Client: The target is a cyclophilin-like domain-containing protein from Alphaproteobacteria.

Target sequence: MAQDRILISSEWGNVTAELADNAAVDALVRMLPITIGMRDHLRQEKTGNLPEALPEAPRQRDFSAGTLGLWGSDDFVIYYRSGRVPQPGIVILGTVTGDDSIFDCPGSIAVQLQRVR

Starting nanobody, numbered sequentially along the chain: QVQLQESGGGLVQAGGSLRLSCAASGYTFSDNANGWYRQAPGKEREFVAAIIFDGETNYADSVKGRFTISRDNAKNTVYLQMNSLKPEDTAVYYCAALVHRGVSPKFYWGQGTQVTVSS

Co-folded model of the target and the binder:
């Protein structure tokens, strides 16, 4: 079954991602397109707040570089390094299918999320 | 309430060493990530080093091999050992914490400690 895909666009470049199959992703897709400001945390991740909270979905603690994650109900995260987070963990929203290294730099960036057919 | 208090800054000659400390309180220290950033006059605050909750470390390219981040969970303290200091390392150094509280993580800063490296 084909997964939903999104384009993540920014001044630094664009990447696509394949979305996971869960209730949080379903809600995320319904709000697209959106633009969010993202900031850097400890040279591990870019993070930004969604305009609306997403419903709960299963969480996990381990992730790989390229993971799109959700902290809490509205903290959207692009991980550009692999790692592990403390409880309660993150919802996996998807995985970047291209070069996630465009986010491996300091600083803030606005990104647009939109569906790709 | 999360509090981060840096100490150990000062004036040092090029080639010298300093050890910065950051005492942390108000959160479960060992379950969260800590790091150091710095800000030189007229420049943006920049990443220096991080230690995440599983003990992995990451460094800015400009400090690799000279700086070492470590922590002592019994003392709730993160350290930055700075060796082979250069005038370019002159900055206010900030302790940082990424703390997972309930549903959302929050990023916290200390007040900063001045490091001045003379030529």
């Amino acid at each position: 079954m084909a997964q939903d895909r999104i384009l993540i666009s920014s001044e630094w470049g664009n990447v696509t991602a394949e979305l996971a199959d869960n209730a949080a992703v379903d809600a995320l897709v319904r709000m697209l397109p959106i633009t969010i400001g993202m900031r850097d945390h400890l040279r591990q991740e870019k993070t930004g707040n969604l305009p609306e909270a997403l419903p709960e979905a299963p969480r996990q603690r381990d992730f790989s570089a390229g993971t799109l994650g959700l902290w809490g109900s509205d903290d959207f995260v692009i991980y550009y390094r692999s790692g592990r987070v403390p409880q309660p963990g993150i919802v996996i929203l998807g995985t970047v299918t291209g070069d996630d290294s465009i986010f491996d730099c300091p600083g803030s960036i606005a990104v647009q999320l939109q569906r790709v057919r | 309430q999360v509090q981060l208090q840096e100490s150990g800054g000062g004036l040092v000659q090029a080639g010298g060493s300093l050890r910065l400390s950051c005492a942390a309180s108000g959160y479960t220290f060992s379950d969260n990530a800590n790091g150091w950033y710095r800000q030189a006059p007229g420049k943006e605050r920049e990443f220096v080093a991080a230690i995440i909750f599983d003990g992995e470390t990451n460094y800015a390219d400009s400090v690799k091999g000279r700086f070492t981040i470590s922590r002592d969970n019994a003392k709730n303290t993160v350290y930055l050992q700075m060796n082979s200091l250069k005038p370019e390392d002159t900055a206010v150094y900030y302790c940082a914490a990424l703390v997972h509280r309930g549903v959302s993580p929050k990023f916290y800063w200390g007040q900063g400690t001045q490091v001045t490296v003379s030529s």

Consultant: Every structure and outcome we discuss is a computed prediction, with no measurement behind it.

Client: The binder's Gly102, in CDR3, only grazes target Pro88. Is the G102R variant a stronger binder than its parent, the starting design, or a weaker one?

Consultant: Neither; it is predicted to bind equivalently. Arg102 just brushes target Trp71 and Gly72, so the long side chain seems to find little to do. The parent stays unless a variant beats it.

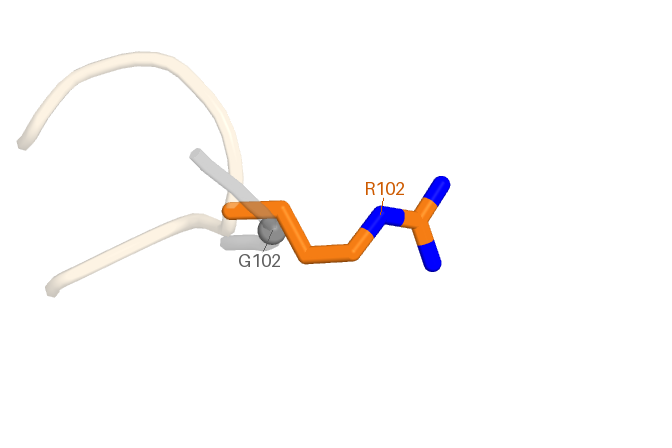
G102R, with no target residue near enough to draw; close-ups show the old side chain in gray, the new one in orange and target residues in blue. Only one of the repeated predictions is pictured each time, with dashes for its possible hydrogen bonds; the description keeps to bonds found in a majority of the models.

Client: Phe53, in the binder's CDR2, lies against target Arg84, Val85 and Pro86. Does F53V improve recognition?

Consultant: No; predicted recognition is about the same. Val53 keeps only the Arg84 contact. Elsewhere, binder Pro105 meets target Asp75, and binder Asp54 nears the like-charged target Asp62. The ring appears dispensable in this parent.

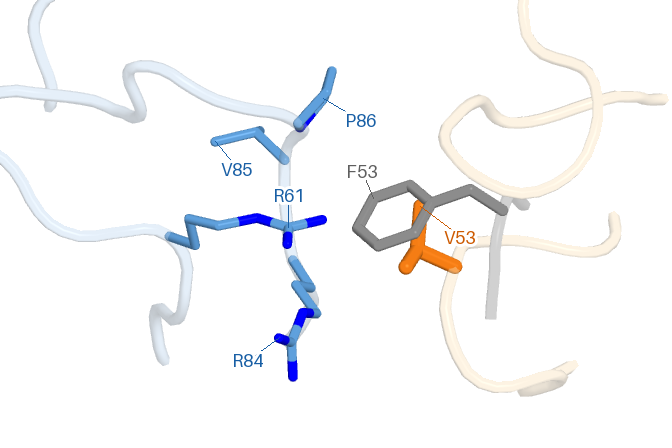
F53V with target Arg61, Arg84, Val85 and Pro86.

Client: Binder Val103, in CDR3, makes a backbone-to-backbone hydrogen bond with target Gly72. Should I prioritize V103H?

Consultant: No particular reason to; modelled binding is unchanged. His103 loses that bond and only skims target Trp71, Gly72, Asp74 and Asp75, suggesting that little depends on this spot.

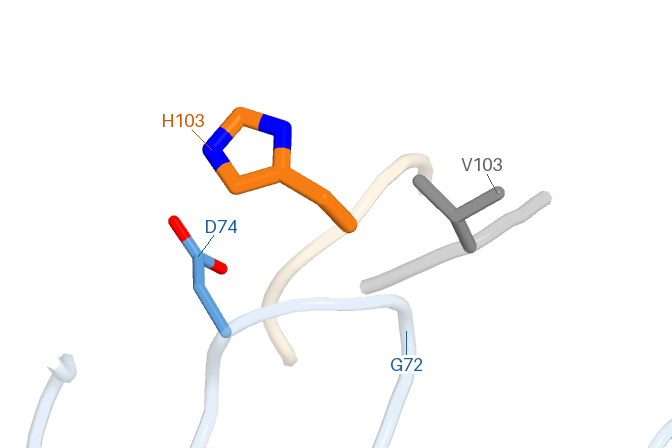
V103H with target Gly72 and Asp74.

Client: Binder Ala50, in CDR2, rests against target Leu42. Does A50L make a stronger binder or a weaker one?

Consultant: A far weaker one, by prediction. No reliable bound arrangement emerges. Leucine probably takes up room that Leu42 needs.

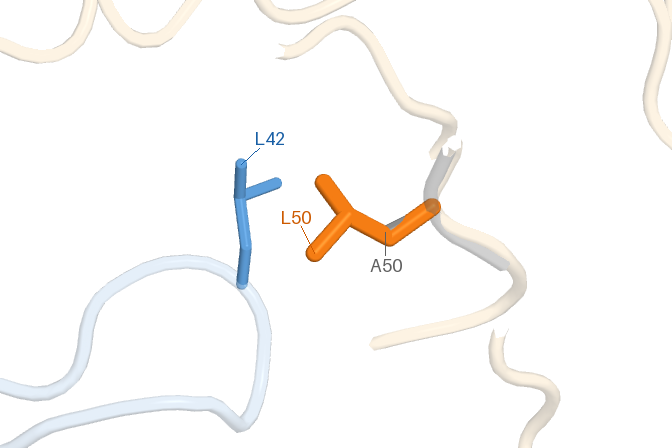
A50L laid onto the parent's pose, with target Leu42.

Client: Binder Ser104, in CDR3, hydrogen-bonds to target Asp75. Does S104M confer improved recognition?

Consultant: No, predicted recognition worsens, and the binder's placement becomes uncertain. Methionine lacks the hydroxyl and may be too long for the space beside Asp75.

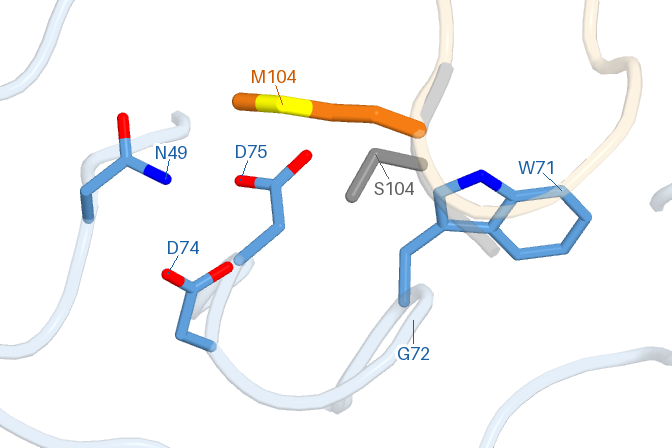
S104M with target Asn49, Trp71, Gly72, Asp74 and Asp75.

Client: S104Y replaces that same partner of target Asp75 with a hydroxyl-bearing ring. Should I prioritize it?

Consultant: No, deprioritize it; binding is expected to fall. Again there is no dependable model of the complex. Tyrosine and methionine are both much larger than serine, so bulk is a plausible shared cause.

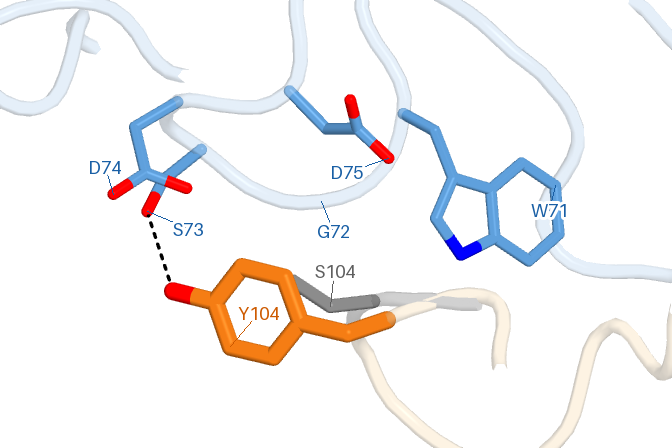
S104Y with the target stretch from Trp71 to Asp75.

Client: Binder Asn58, in CDR2, hydrogen-bonds to the backbone of target Arg43 and leans on target Arg81. Is N58S stronger or weaker than the parent?

Consultant: Weaker in the prediction, with no trustworthy geometry to inspect. Serine is polar too, but it may be too short to reach either partner.

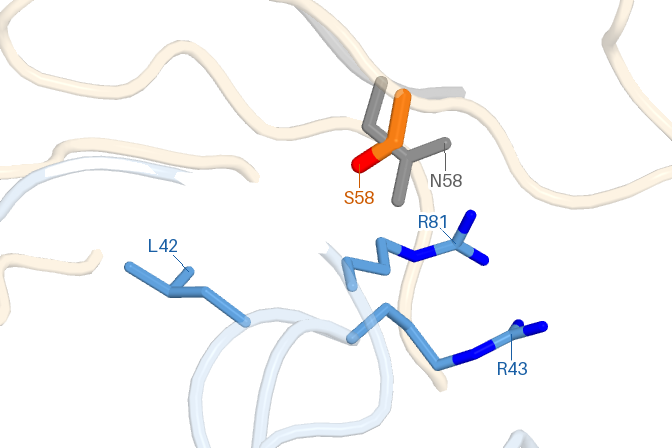
N58S with target Leu42, Arg43 and Arg81.

Client: Leu98, in the binder's CDR3, sits against target His41. Does L98H improve recognition?

Consultant: No, computed recognition worsens. The new contacts are uncertain, but a flat, polar imidazole is probably a poor substitute for leucine's nonpolar surface.

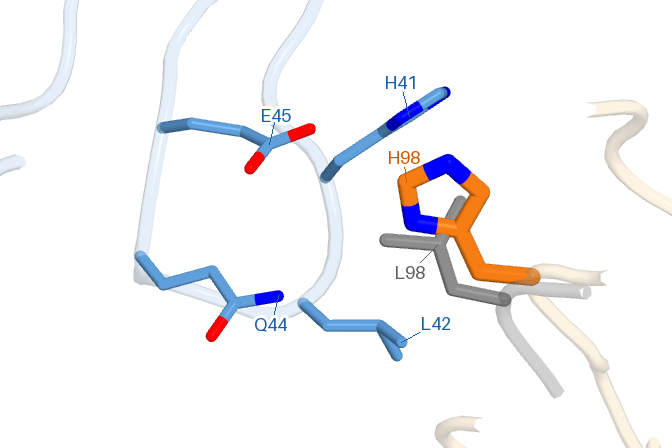
L98H with target His41, Leu42, Gln44 and Glu45.

Client: S104A removes the hydroxyl from binder Ser104, the hydrogen-bond partner of target Asp75. Does it deserve priority?

Consultant: Not especially; predicted binding is unchanged. Ala104 scarcely reaches Asp75, while binder Pro105 now settles against that aspartate. The bond seems expendable, which supports size as the trouble with methionine and tyrosine.

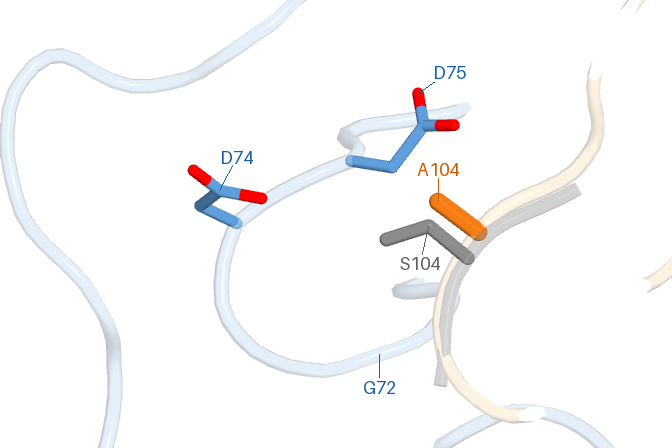
S104A with target Gly72, Asp74 and Asp75.

Client: Binder Gly35, in CDR1, makes only glancing contact with target Leu42. Which describes G35V, a stronger binder or a weaker one?

Consultant: A much weaker one is predicted, and it cannot be placed on the target with confidence. Glycine has no side chain, and the space it leaves may be what lets Leu42 fit.

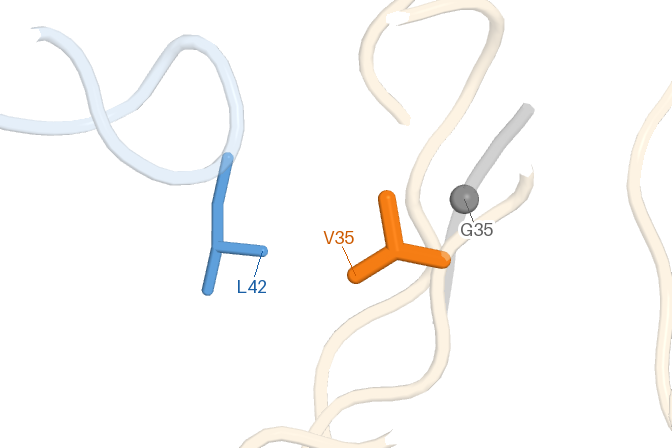
G35V with target Leu42.

Client: G35Y puts an aromatic ring at that same position on the fringe of target Leu42. Does recognition improve?

Consultant: No, modelled recognition worsens sharply, again without a settled complex. Branched and aromatic side chains both fare badly, as one would expect if there is no spare room.

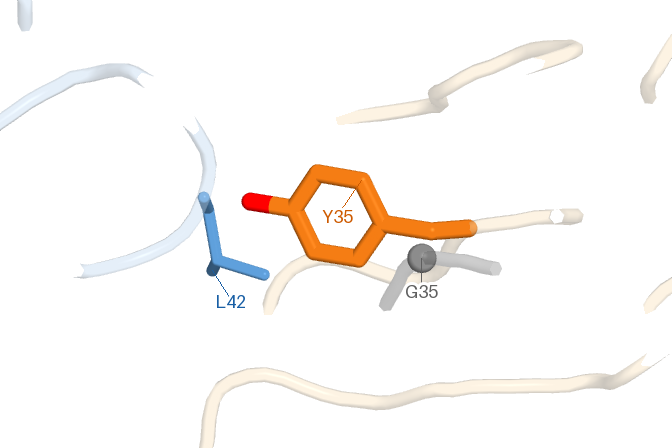
G35Y with target Leu42.

Client: L98F keeps binder position 98 nonpolar, where leucine meets target His41. Should I put it high on my list?

Consultant: No, move it down; predicted binding falls. Its placement is unreliable, so the reason is an inference. With both a polar and a nonpolar ring trailing leucine, shape seems to matter beyond hydrophobicity.

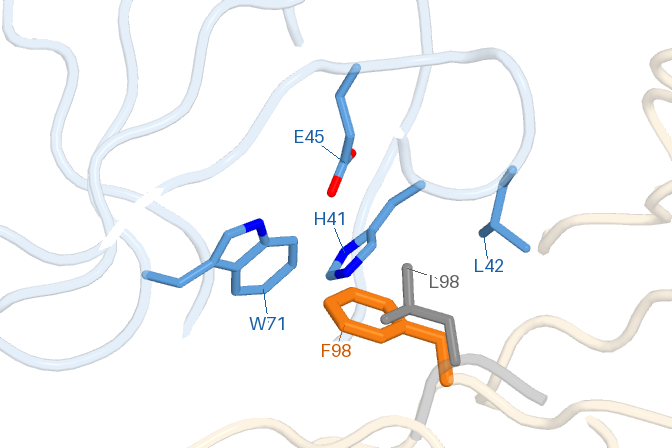
L98F with target His41, Leu42, Glu45 and Trp71.

Client: Binder Ile52, in CDR2, only just reaches target Gln44. Is the I52Y variant stronger or weaker than the parent?

Consultant: Far stronger, by prediction, and it becomes the new parent. Tyr52 hydrogen-bonds to the backbone of target Leu42 and Arg43 and lies against Gln44 and Arg81, while binder Asn58 gives up its own bond to Arg43. Tyrosine likely suits this site because its ring supplies packing surface while holding a hydroxyl out to the target loop's backbone.

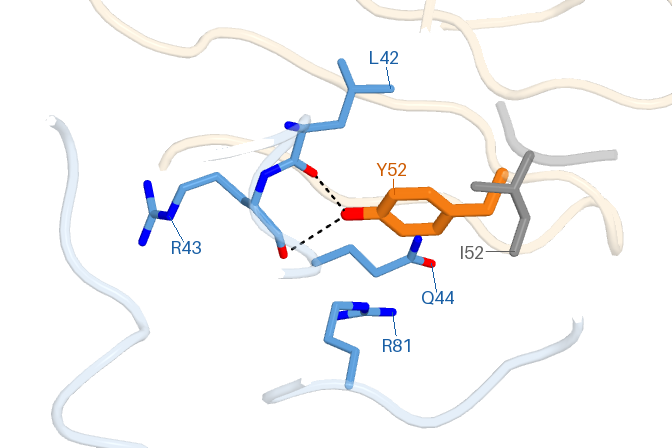
I52Y with target Leu42, Arg43, Gln44 and Arg81.

Client: In this parent, Ala33 of CDR1 lightly brushes target Leu42. Does adding A33S improve recognition?

Consultant: Yes, predicted recognition improves, so I52Y+A33S is now the parent. Ser33 still hardly meets Leu42, but binder Asp31 now contacts target Pro86, and binder Asp54 contacts target Arg84. Serine's own contacts don't explain the gain; it may subtly reposition the loops.

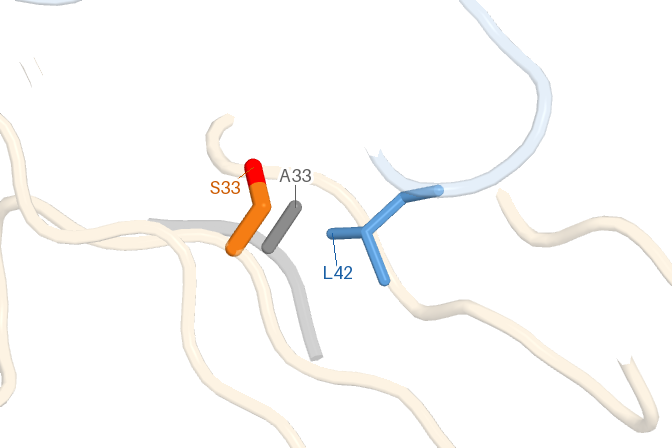
A33S with target Leu42.

Client: A50V adds two methyl groups to binder Ala50, which sits against target Leu42. Should I prioritize it?

Consultant: No, deprioritize it; expected binding falls steeply, and no convincing complex forms in the model. As with leucine, crowding of Leu42 is the likely cause, even with this smaller addition.

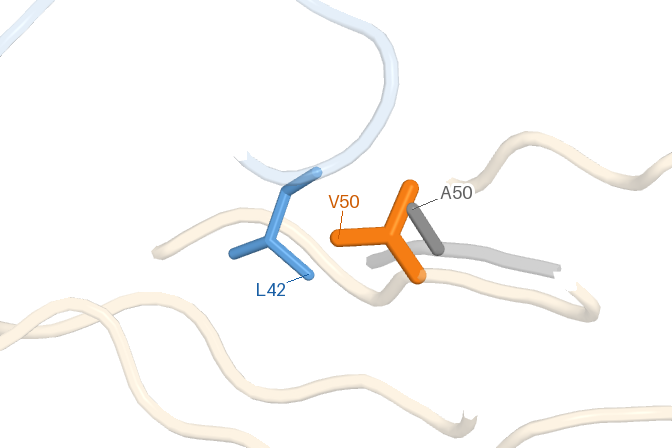
A50V with target Leu42.

Client: Binder Asp54, in CDR2, now rests on target Arg84. Does D54W give a stronger binder or a weaker one?

Consultant: A weaker one, as computed. Trp54 lies against target Gly83 and Arg84, binder Glu56 gains a salt bridge to target Arg81, and binder Leu98 reaches target Leu42. However, binder Tyr52 loses its bond to target Arg43, and binder Tyr37 and Asp31 lose their packing against target Leu42 and Pro86, respectively. The large indole may shift the binder, trading central contacts for less useful ones.

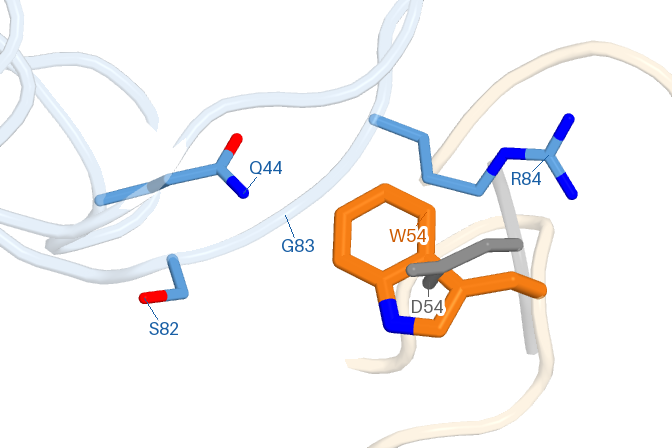
D54W with target Gln44, Ser82, Gly83 and Arg84.

Client: G35S puts a small side chain where binder Gly35 grazes target Leu42. Does it confer improved recognition?

Consultant: No, predicted recognition is far worse. Ser35 also only grazes Leu42. Binder Leu98 gains packing against that leucine but Tyr37 loses it, and binder Asp31 and Asp54 no longer rest on target Pro86 and Arg84. Together with valine and tyrosine, this suggests that even a small side chain here disturbs how Leu42 is seated.

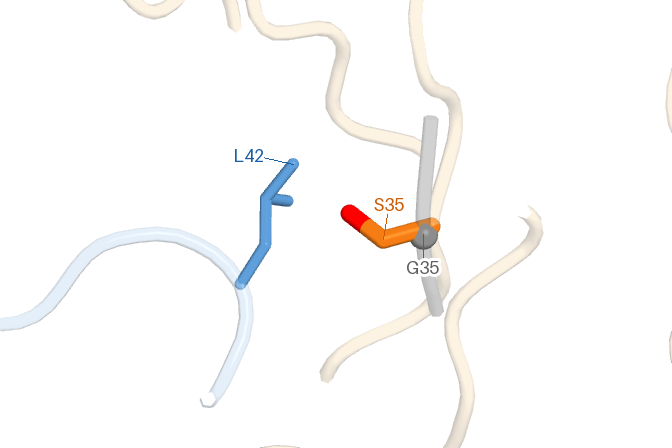
G35S with target Leu42.

Client: Binder Tyr52 bonds to the backbone of target Leu42 and Arg43 and, in this parent, presses against Leu42, Gln44 and Arg81. Should I prioritize Y52N?

Consultant: No, set it aside; modelled binding drops greatly. Asn52 hydrogen-bonds to Gln44 but keeps neither the backbone bonds nor the packing, and binder Asp31 loses target Pro86. Like isoleucine, asparagine seems to lack the reach and broad surface this site rewards.

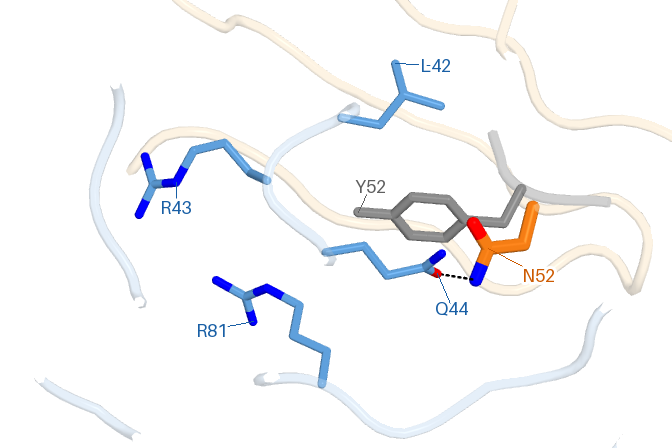
Y52N with target Leu42, Arg43, Gln44 and Arg81.

Client: Binder His100, in CDR3, lies against target Trp71 and Pro86. Which better describes H100Y: stronger than the parent, or weaker?

Consultant: Stronger in the prediction, and the mutation is kept. Tyr100 retains both contacts and adds target Val85, although binder Asp54 loses its packing against target Arg84. The larger ring probably covers this nonpolar patch more fully.

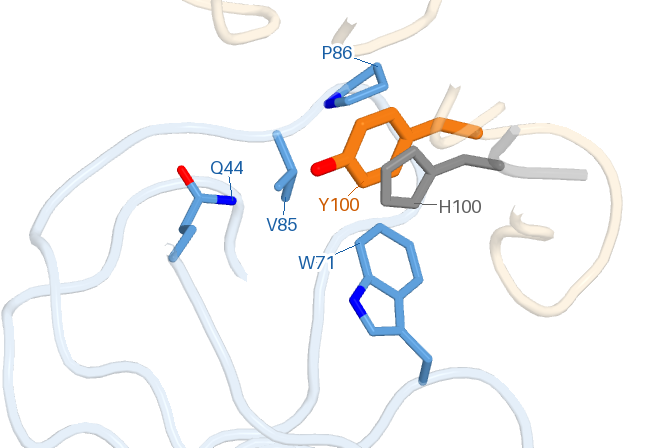
H100Y with target Gln44, Trp71, Val85 and Pro86.

Client: Which variant ranks best overall?

Consultant: The one carrying A33S+I52Y+H100Y. It is predicted to bind far better than the starting design, and its interface is modelled with confidence.

Its sequence is: QVQLQESGGGLVQAGGSLRLSCAASGYTFSDNSNGWYRQAPGKEREFVAAIYFDGETNYADSVKGRFTISRDNAKNTVYLQMNSLKPEDTAVYYCAALVYRGVSPKFYWGQGTQVTVSS

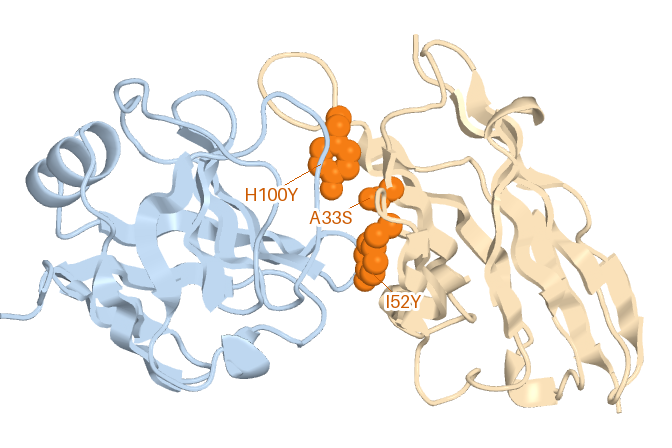
The whole final complex, with the target pale blue, the binder pale orange and the side chains of A33S+I52Y+H100Y as orange spheres.

Client: What does this target want from a binder?

Consultant: The predictions favor a close, uncrowded fit around target Leu42. Binder Tyr37, Phe47 and Phe107 surround it with aromatic rings, and Tyr37 also bonds to its backbone, though no variant tests these positions. Beside them, the binder does best with Gly35 and Ala50; every larger residue tried at either carries a heavy predicted cost.

The largest predicted gain comes from binder Tyr52, which combines ring packing with hydrogen bonds to the backbone of target Leu42 and Arg43. Binder Tyr100 is favored over target Trp71, Val85 and Pro86, and binder Ser33 helps, perhaps indirectly. In the binder, the predictions also prefer Leu98 to a ring, Asp54 to tryptophan, and Asn58 to serine, the last compared only in the starting design. In the best variant, Asp54 hydrogen-bonds to the backbone of target Arg84.

Binder positions 53, 102 and 103 each tolerate the one mutation tried, without gain, and position 104 accepts serine or alanine. Overall, the predictions favor keeping tyrosine at 52 and 100 and avoiding extra bulk at 54, 98 and 104, and above all at 35 and 50.